# Nanobody variants against a Thermoplasma DUF3303 domain-containing protein

Target, the DUF3303 domain-containing protein: MAFVIFKSKGDDENAINNFLQEDRVSRMTVLKRDGSMYGEDGTIYLFEGNDEAVNYVKSIKPASMVELDSKEAEKIYRKIKEENDNAEEGMGFVFG

Starting nanobody, numbered sequentially along the chain: QVQLVESGGGLVQAGGSLRLSCAASGRTSNLYAMGWFRQAPGKEREFVAAIRLSSGTTYYADSVKGRFTISRDNAKNTVYLQMNSLKPEDTAVYYCAATIIRTGPVTKPSDYLYWGQGTQVTVSS

Computed backbone of the complex, before any changes:
Amino acid sequence: MAFVIFKSKGDDENAINNFLQEDRVSRMTVLKRDGSMYGEDGTIYLFEGNDEAVNYVKSIKPASMVELDSKEAEKIYRKIKEENDNAEEGMGFVFG
Amino acid sequence: QVQLVESGGGLVQAGGSLRLSCAASGRTSNLYAMGWFRQAPGKEREFVAAIRLSSGTTYYADSVKGRFTISRDNAKNTVYLQMNSLKPEDTAVYYCAATIIRTGPVTKPSDYLYWGQGTQVTVSS
């Protein structure tokens, strides 16, 4: 399972929504998080899929989205996966 | 693409009940959550209720808790909003929305990618 993380400052919402609705992109697992929880400005988007899918989203991402450095992306990915494992299929996201 | 069609809106007396339906069609298998938003004239679109489709976890705006219930029929790809004890303040166009995006609370319009055309609910005093 490959992944990539992009960040956006939220100033290109229409382009990002079109990107997320693109046929191949919309079939991937897509997670959205407030970047401040992970030491980043703006909003982060995590995409999971096989190598081909990950390479595709990198190739068509909006210019307003910036790919995170691989070392920082790995740290954030691990934190997100720990949160999801504890939430068991997304059940825990509601709790404050 | 995903298409959403709302139904069940109408005119109702204060204190009455109404049930909205939203049928999803198209590529629905990757949907994460569906919900309801409403917009009164001159106001911003506001969150009403949402449900995570896999877990059944529900979310409600404080203004509707105890009066509105969201539910899902997986076999029909449909969500419902049962609205009880309706007040004139509930008058609005109600929009169904859906998303593939896995986020924390699914309560913001920006979390939703697909939107229905809306159905009018009018509550008379």
């Amino acid at each position: 399972m490959a992944f990539v993380i992009f960040k956006s400052k939220g100033d290109d919402e229409n382009a990002i929504n079109n990107f997320l609705q693109e046929d191949r992109v919309s079939r991937m697992t897509v997670l959205k998080r407030d970047g401040s929880m992970y030491g980043e400005d703006g909003t982060i988007y995590l995409f999971e899929g096989n190598d081909e899918a990950v390479n595709y989203v990198k190739s068509i991402k909006p210019a307003s989205m910036v790919e995170l450095d691989s070392k920082e992306a790995e740290k954030i990915y691990r934190k997100i996966k720990e949160e999801n494992d504890n939430a068991e299929e997304g059940m825990g996201f509601v709790f404050g | 693409q995903v298409q959403l069609v709302e139904s069940g809106g109408g005119l109702v007396q204060a204190g009455g009940s109404l049930r909205l339906s939203c049928a999803a069609s198209g590529r629905t298998s990757n949907l994460y959550a569906m919900g309801w938003f409403r917009q009164a004239p001159g106001k911003e679109r506001e969150f009403v209720a949402a449900i995570r489709l896999s877990s059944g976890t529900t979310y409600y705006a404080d203004s509707v808790k105890g009066r509105f219930t969201i539910s899902r029929d997986n076999a029909k790809n449909t969500v419902y909003l049962q609205m009880n004890s309706l007040k004139p303040e509930d008058t609005a166009v109600y929009y169904c929305a859906a998303t593939i995006i896995r986020t924390g609370p699914v309560t913001k319009p920006s979390d939703y990618l697909y939107w229905g055309q809306g159905t009018q609910v009018t509550v008379s005093s």

All structures and binding outcomes were computed rather than measured.

## Y59W + D111R + L113I

In the binder's CDR3, D111 formed a salt bridge with target K32, while L113 lay against target N17, L20 and Q21. Y59, in CDR2, had no stable contact. After these replacements, predicted affinity was far lower, and the starting design remained the current lead. No reliable pose emerged, but placing arginine opposite K32 plausibly turned attraction into repulsion.

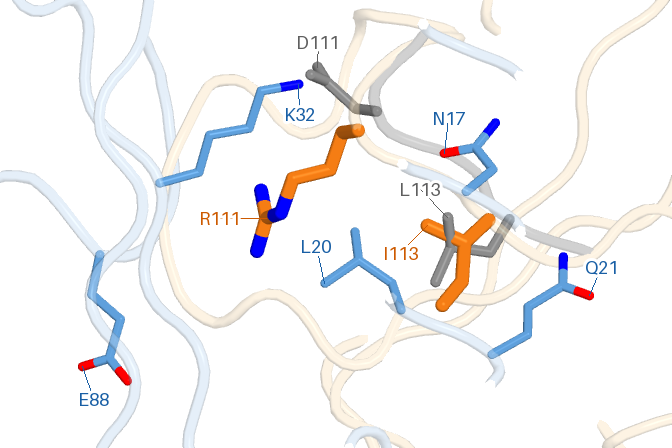
L113I and D111R near target N17, L20, Q21 and K32, with old side chains gray, new ones orange and target residues blue. Dashes in these pictures mark polar contacts in a single prediction; the discussion ignores those that don't recur across predictions.

## S55E + D111Y + Y114F

Binder S55 (CDR2) made no lasting contact, D111 paired with target K32, and Y114 (CDR3) rested on target Q21. These replacements strongly disfavored predicted binding and were discarded. The complex could not be modelled confidently, although losing the charge at 111 was again a possible cause.

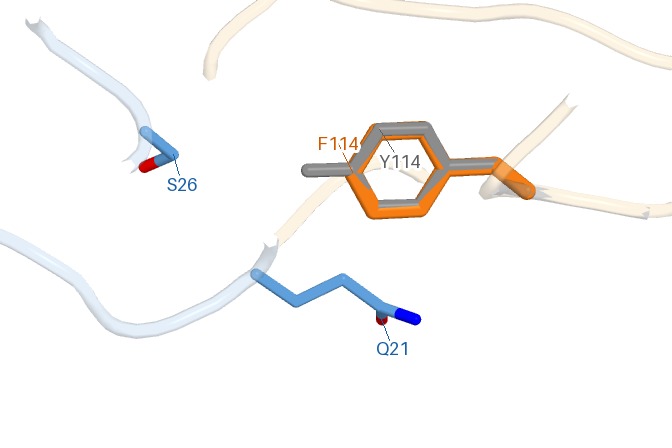
Y114F, overlaid on the earlier design's pose, near target Q21 and S26.

## T57S + T103S + S110G

In CDR3, T103 hydrogen-bonded to the backbone of target K32, and S110 bonded to K32 through its own backbone. T57 (CDR2) had no steady partner. The replacements probably left the binder holding the target more tightly, as modelled, and this variant became the current lead. S103 and G110 only grazed the target, but the pose shifted and binder I100 gained contact with target V30. Smaller side chains may have let the loop settle against this hydrophobic residue.

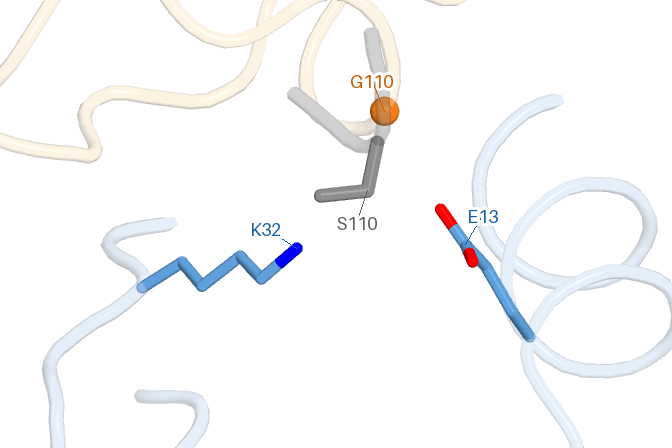
S110G near target E13 and K32.

## I100T + R102I + T107D

Within CDR3, I100 contacted target S26 and V30, while T107 had no regular contact. R102 lay against target T29 and L31, and its backbone hydrogen-bonded with V30, K32 and R33. Against the current lead, this variant lost on predicted affinity and was dropped. In a shifted pose, I102 kept the backbone bonds but lost T29, and T100 only brushed V30. Reduced nonpolar contact at 100 was a likely contributor.

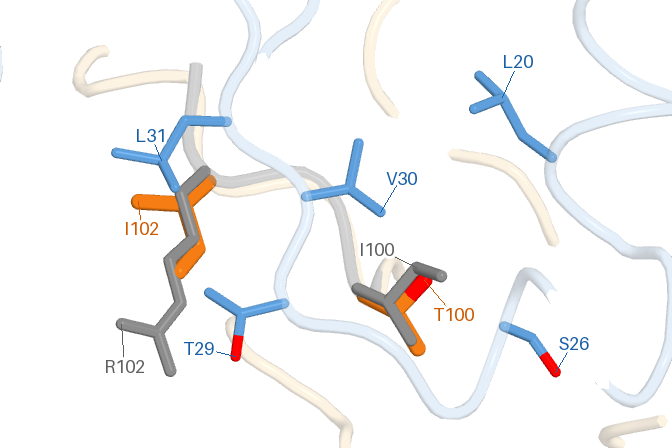
R102I and I100T near target L20, S26, T29, V30 and L31.

## R102K + S103N + D111E

Binder R102 ran along the target's T29–R33 strand, S103 lightly touched K32 and R33, and D111 paired with K32. After these replacements, computed affinity was much lower, so the lead stood. The pose moved, K102 lost the backbone bonds to K32 and R33, and E111 had no stable contact. Binder I100 and I101 also lost target V30 and L20, respectively. Preserving charge was apparently insufficient, perhaps because side-chain shape and length mattered too.

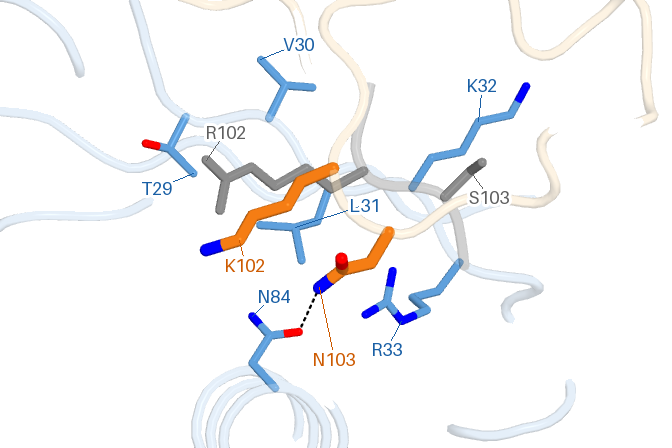
R102K and S103N near target T29–R33 and N84.

## S103G + P105E + G110S

Binder S103 skimmed target K32 and R33, G110 skimmed E13, N17 and K32, and P105 (CDR3) had no persistent contact. The combination disfavored modelled binding and was not retained. E105 reached target V94, but binder R102 lost its backbone bond to R33. Adding a glycine and removing a proline may have made the loop too flexible.

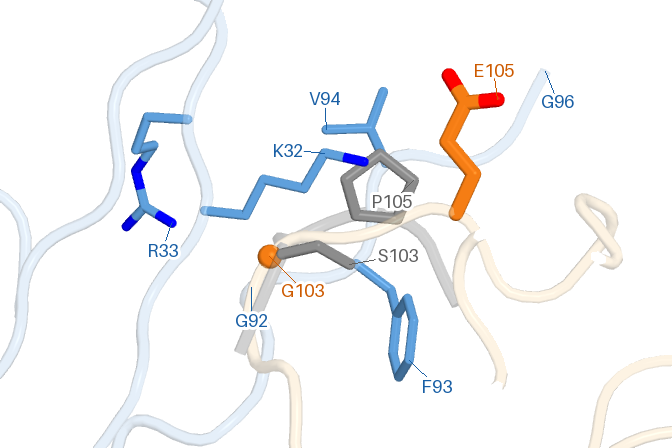
S103G and P105E near target K32, R33, F93 and V94.

## R102E + P105M + D111V

Binder R102 followed the target strand, D111 held the salt bridge to K32, and P105 had no steady partner. The variant was predicted to bind far less tightly and was set aside. In a shifted pose, E102 kept the backbone bonds and added a salt bridge to target R33 and a hydrogen bond to N84, while M105 grazed V94 and G96. These gains may have been outweighed as V111 lost K32 and binder I100 lost V30.

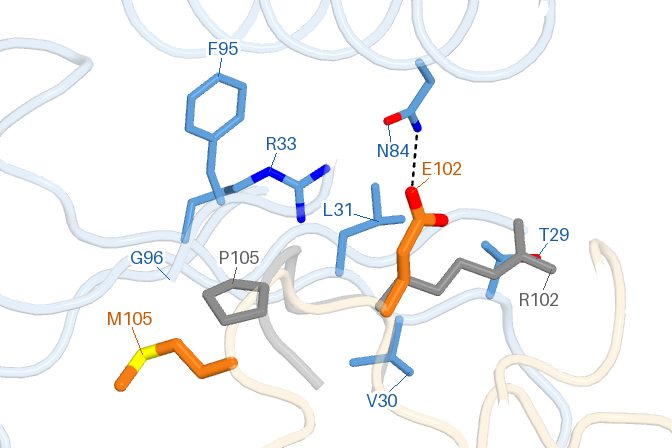
R102E and P105M near target T29, V30, L31, R33, N84 and G96.

## N30I + R52F + G110S

Binder N30 (CDR1) hydrogen-bonded to the backbone of target S26 and M28. R52 (CDR2) had no stable contact in the current lead, and G110 had only glancing ones. This variant lost to the lead on predicted affinity and was discarded. The pose shifted, I30 lay against target S26 and R27, F52 met E89 and M91, and S110 regained its backbone bond to K32. Isoleucine cannot supply asparagine's side-chain hydrogen bonds, which may explain the decline.

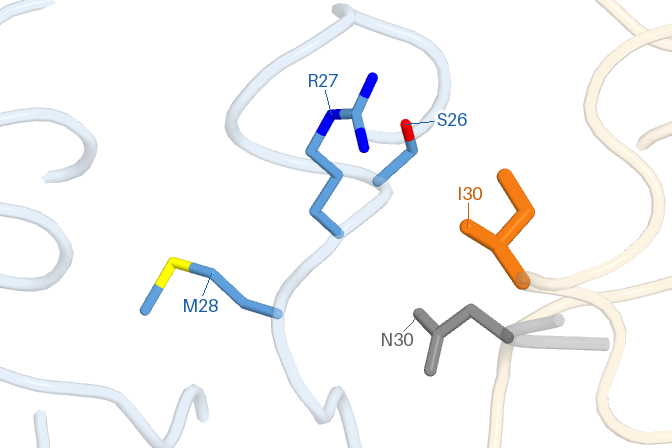
N30I near target S26, R27 and M28.

## S54R + I100Y + I101V

In CDR3, I100 contacted target S26 and V30, and I101 contacted L20 and K32. S54 (CDR2) had no lasting contact. After these replacements, predicted affinity was higher, and the variant became the current lead. Y100 lay against L20, S26 and V30 and hydrogen-bonded to the L20 backbone, V101 contacted L20 and V30, and R54 stayed free. Tyrosine plausibly suited this patch by combining a broad ring with a hydroxyl. The gain came despite several lost contacts, including the salt bridge from binder D111.

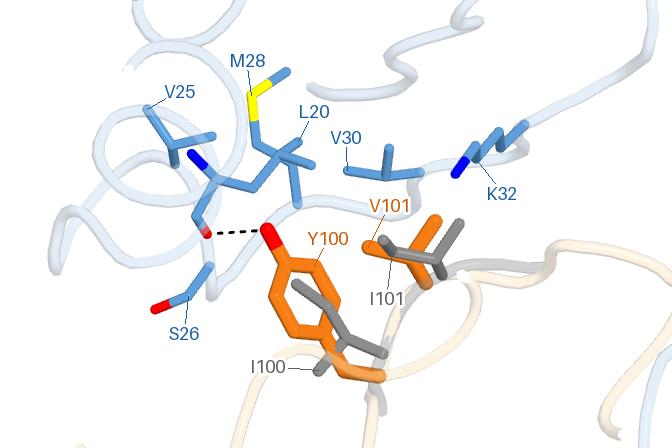
I100Y and I101V near target L20, S26, V30 and K32.

## Y100W + V101A + Y114H

Binder Y100 and V101 covered target L20 and V30, and Y114 rested on Q21. The replacements strongly disfavored computed binding and were not kept. No dependable pose was obtained. Tryptophan lacks tyrosine's hydroxyl and alanine offers less nonpolar surface than valine, so either could have contributed.

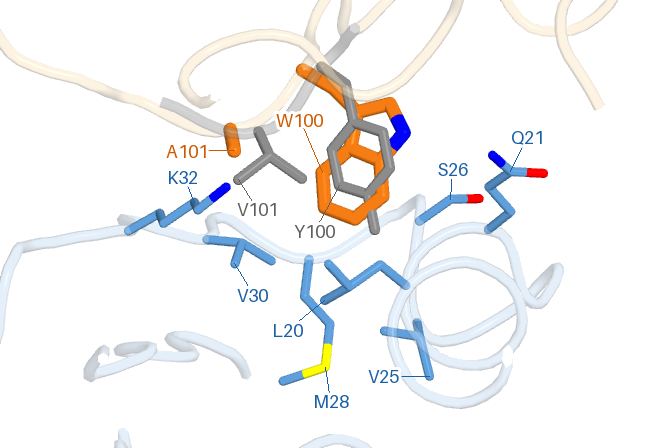
Y100W and V101A near target L20, S26, V30 and K32.

## R54Y + Y100L + S103K

Binder Y100 was hydrogen-bonded to target L20, S103 lay against K32, and R54 had no steady partner. In the prediction, these replacements left the binder holding far less tightly, and the lead was unchanged. With no trustworthy pose, the cause was uncertain, although leucine removed both the ring and the hydroxyl at 100.

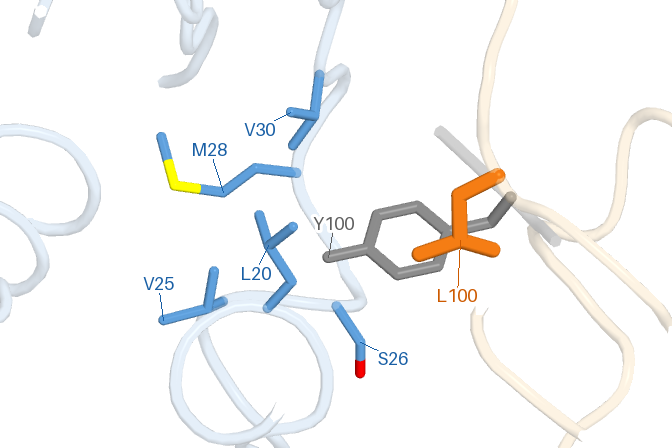
Y100L, overlaid on the earlier design's pose, near target L20, S26 and V30.

## R54K + V101A + R102I

Binder V101 contacted target L20 and V30, R102 lay against L31 while bonding along the strand, and R54 was free. Against the current lead, the variant lost heavily on predicted affinity and was dropped. No reliable placement was found. V101A and R102I had each appeared in a weaker variant before, but their effects could not be separated.

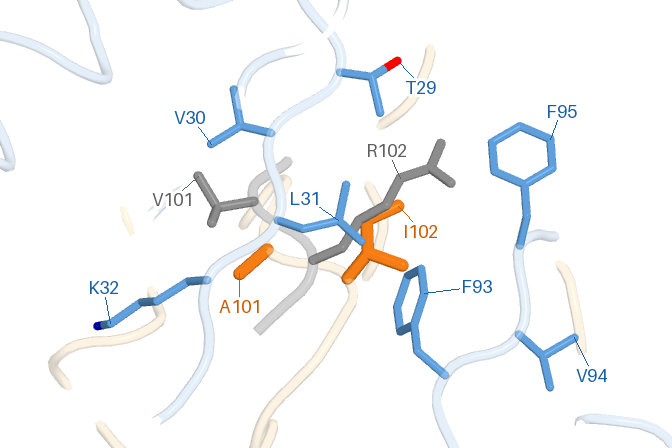
R102I and V101A, overlaid on the earlier design's pose, near target T29, V30, L31 and K32.

## Y59E + G104T + K108R

Binder G104 (CDR3) grazed target R33, while Y59 and K108 (CDR3) made no stable contact. After these replacements, modelled affinity was higher, and this variant became the current lead. T104 formed a backbone-to-backbone hydrogen bond with K32 and lay against R33. R108 formed a salt bridge with target D34, despite nearing the like-charged K32, and E59 stayed free. Binder R102 regained T29, and D111 regained its salt bridge. A more extensive hold on the strand probably helped.

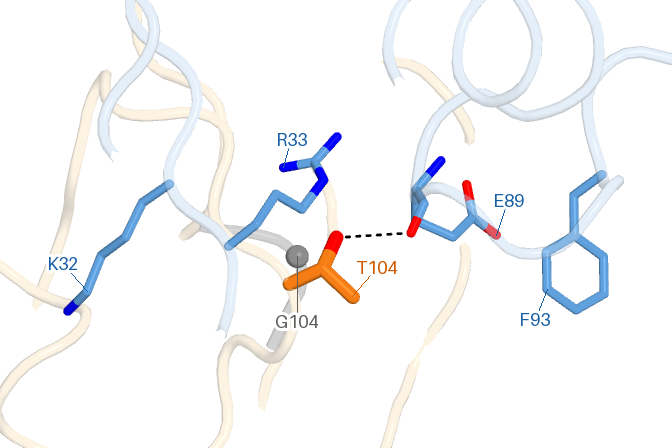
G104T near target K32, R33, E89 and F93.

## R102G + S103K + R108K

Binder R102 contacted target T29 and L31, S103 lay against K32, and R108 paired with D34. The combination disfavored predicted binding and was discarded. G102 kept the backbone bonds but lost its contacts with T29 and L31, and K103 still touched K32. K108 lost D34, and binder T104 lost its hold on the strand. Backbone bonding at 102 was apparently not enough without a side chain covering the strand.

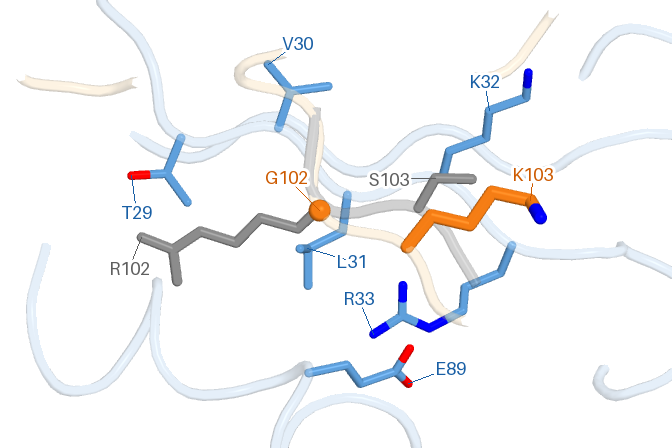
R102G and S103K near target T29–R33.

## R54P + L113F + Y114N

Binder L113 contacted target N17, L20 and Q21, with a backbone bond to Q21. Y114 also touched Q21, and R54 was free. The variant was expected to bind less tightly and was not carried forward. F113 kept the packing but lost the bond, N114 had no steady contact, and P54 only brushed the target around E88. Binder R108 also lost D34. A poorer fit against the helix bearing Q21 was a plausible cause.

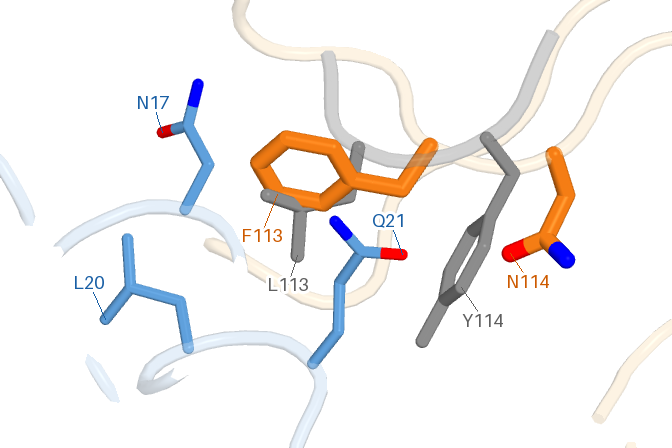
L113F and Y114N near target N17, L20 and Q21.

## Y32F + S103I + R108K

Binder Y32 (CDR1) had no lasting contact, S103 lay against target K32, and R108 paired with D34. Against the current lead, the variant roughly tied on predicted affinity, and the lead was kept. I103 stayed against K32, F32 grazed E88, and K108 lost D34. Binder T104, G110 and L113 lost backbone bonds, but new packing, including binder V101 against target L31, may have compensated.

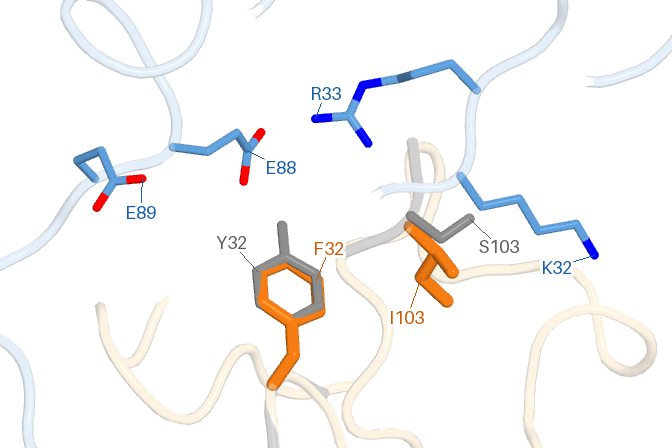
S103I and Y32F near target K32, R33, E88 and E89.

## Final design and target preferences

The best design combined T57S + T103S + S110G, S54R + I100Y + I101V and Y59E + G104T + K108R. Its interface was modelled with confidence, and its predicted binding was far better than that of the starting design.

Final sequence: QVQLVESGGGLVQAGGSLRLSCAASGRTSNLYAMGWFRQAPGKEREFVAAIRLRSGSTEYADSVKGRFTISRDNAKNTVYLQMNSLKPEDTAVYYCAATYVRSTPVTRPGDYLYWGQGTQVTVSS

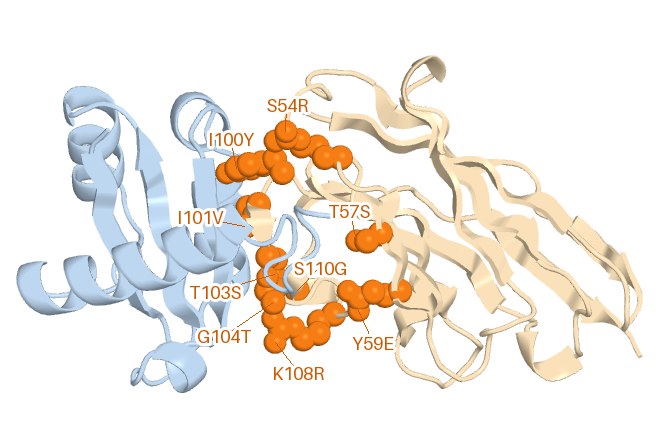
The final complex, with the target pale blue, the binder pale orange and side chains that differ from the start as orange spheres.

The predictions favored a CDR3 that paired backbone-to-backbone with the target's V30–K32 strand while covering the neighbouring helix. On the binder, they favored tyrosine at 100 and a moderate hydrophobic residue at 101 over target L20 and V30, arginine at 102 across T29 and L31, and aspartate at 111 opposite K32. Binder L113 and Y114 covered the helix around target Q21, while CDR1 residues R27 and N30 supplied polar contacts to target D23 and S26. Binder T104 and R108 extended the interface to R33 and D34, although the tied variant suggested that their bonds were dispensable.

Every variant that replaced R102, D111, L113, Y114 or N30 was predicted to be weaker, as were those with threonine, leucine or tryptophan at 100 or alanine at 101. The predictions therefore favored avoiding these changes, though all were made in groups and no single replacement's effect was isolated.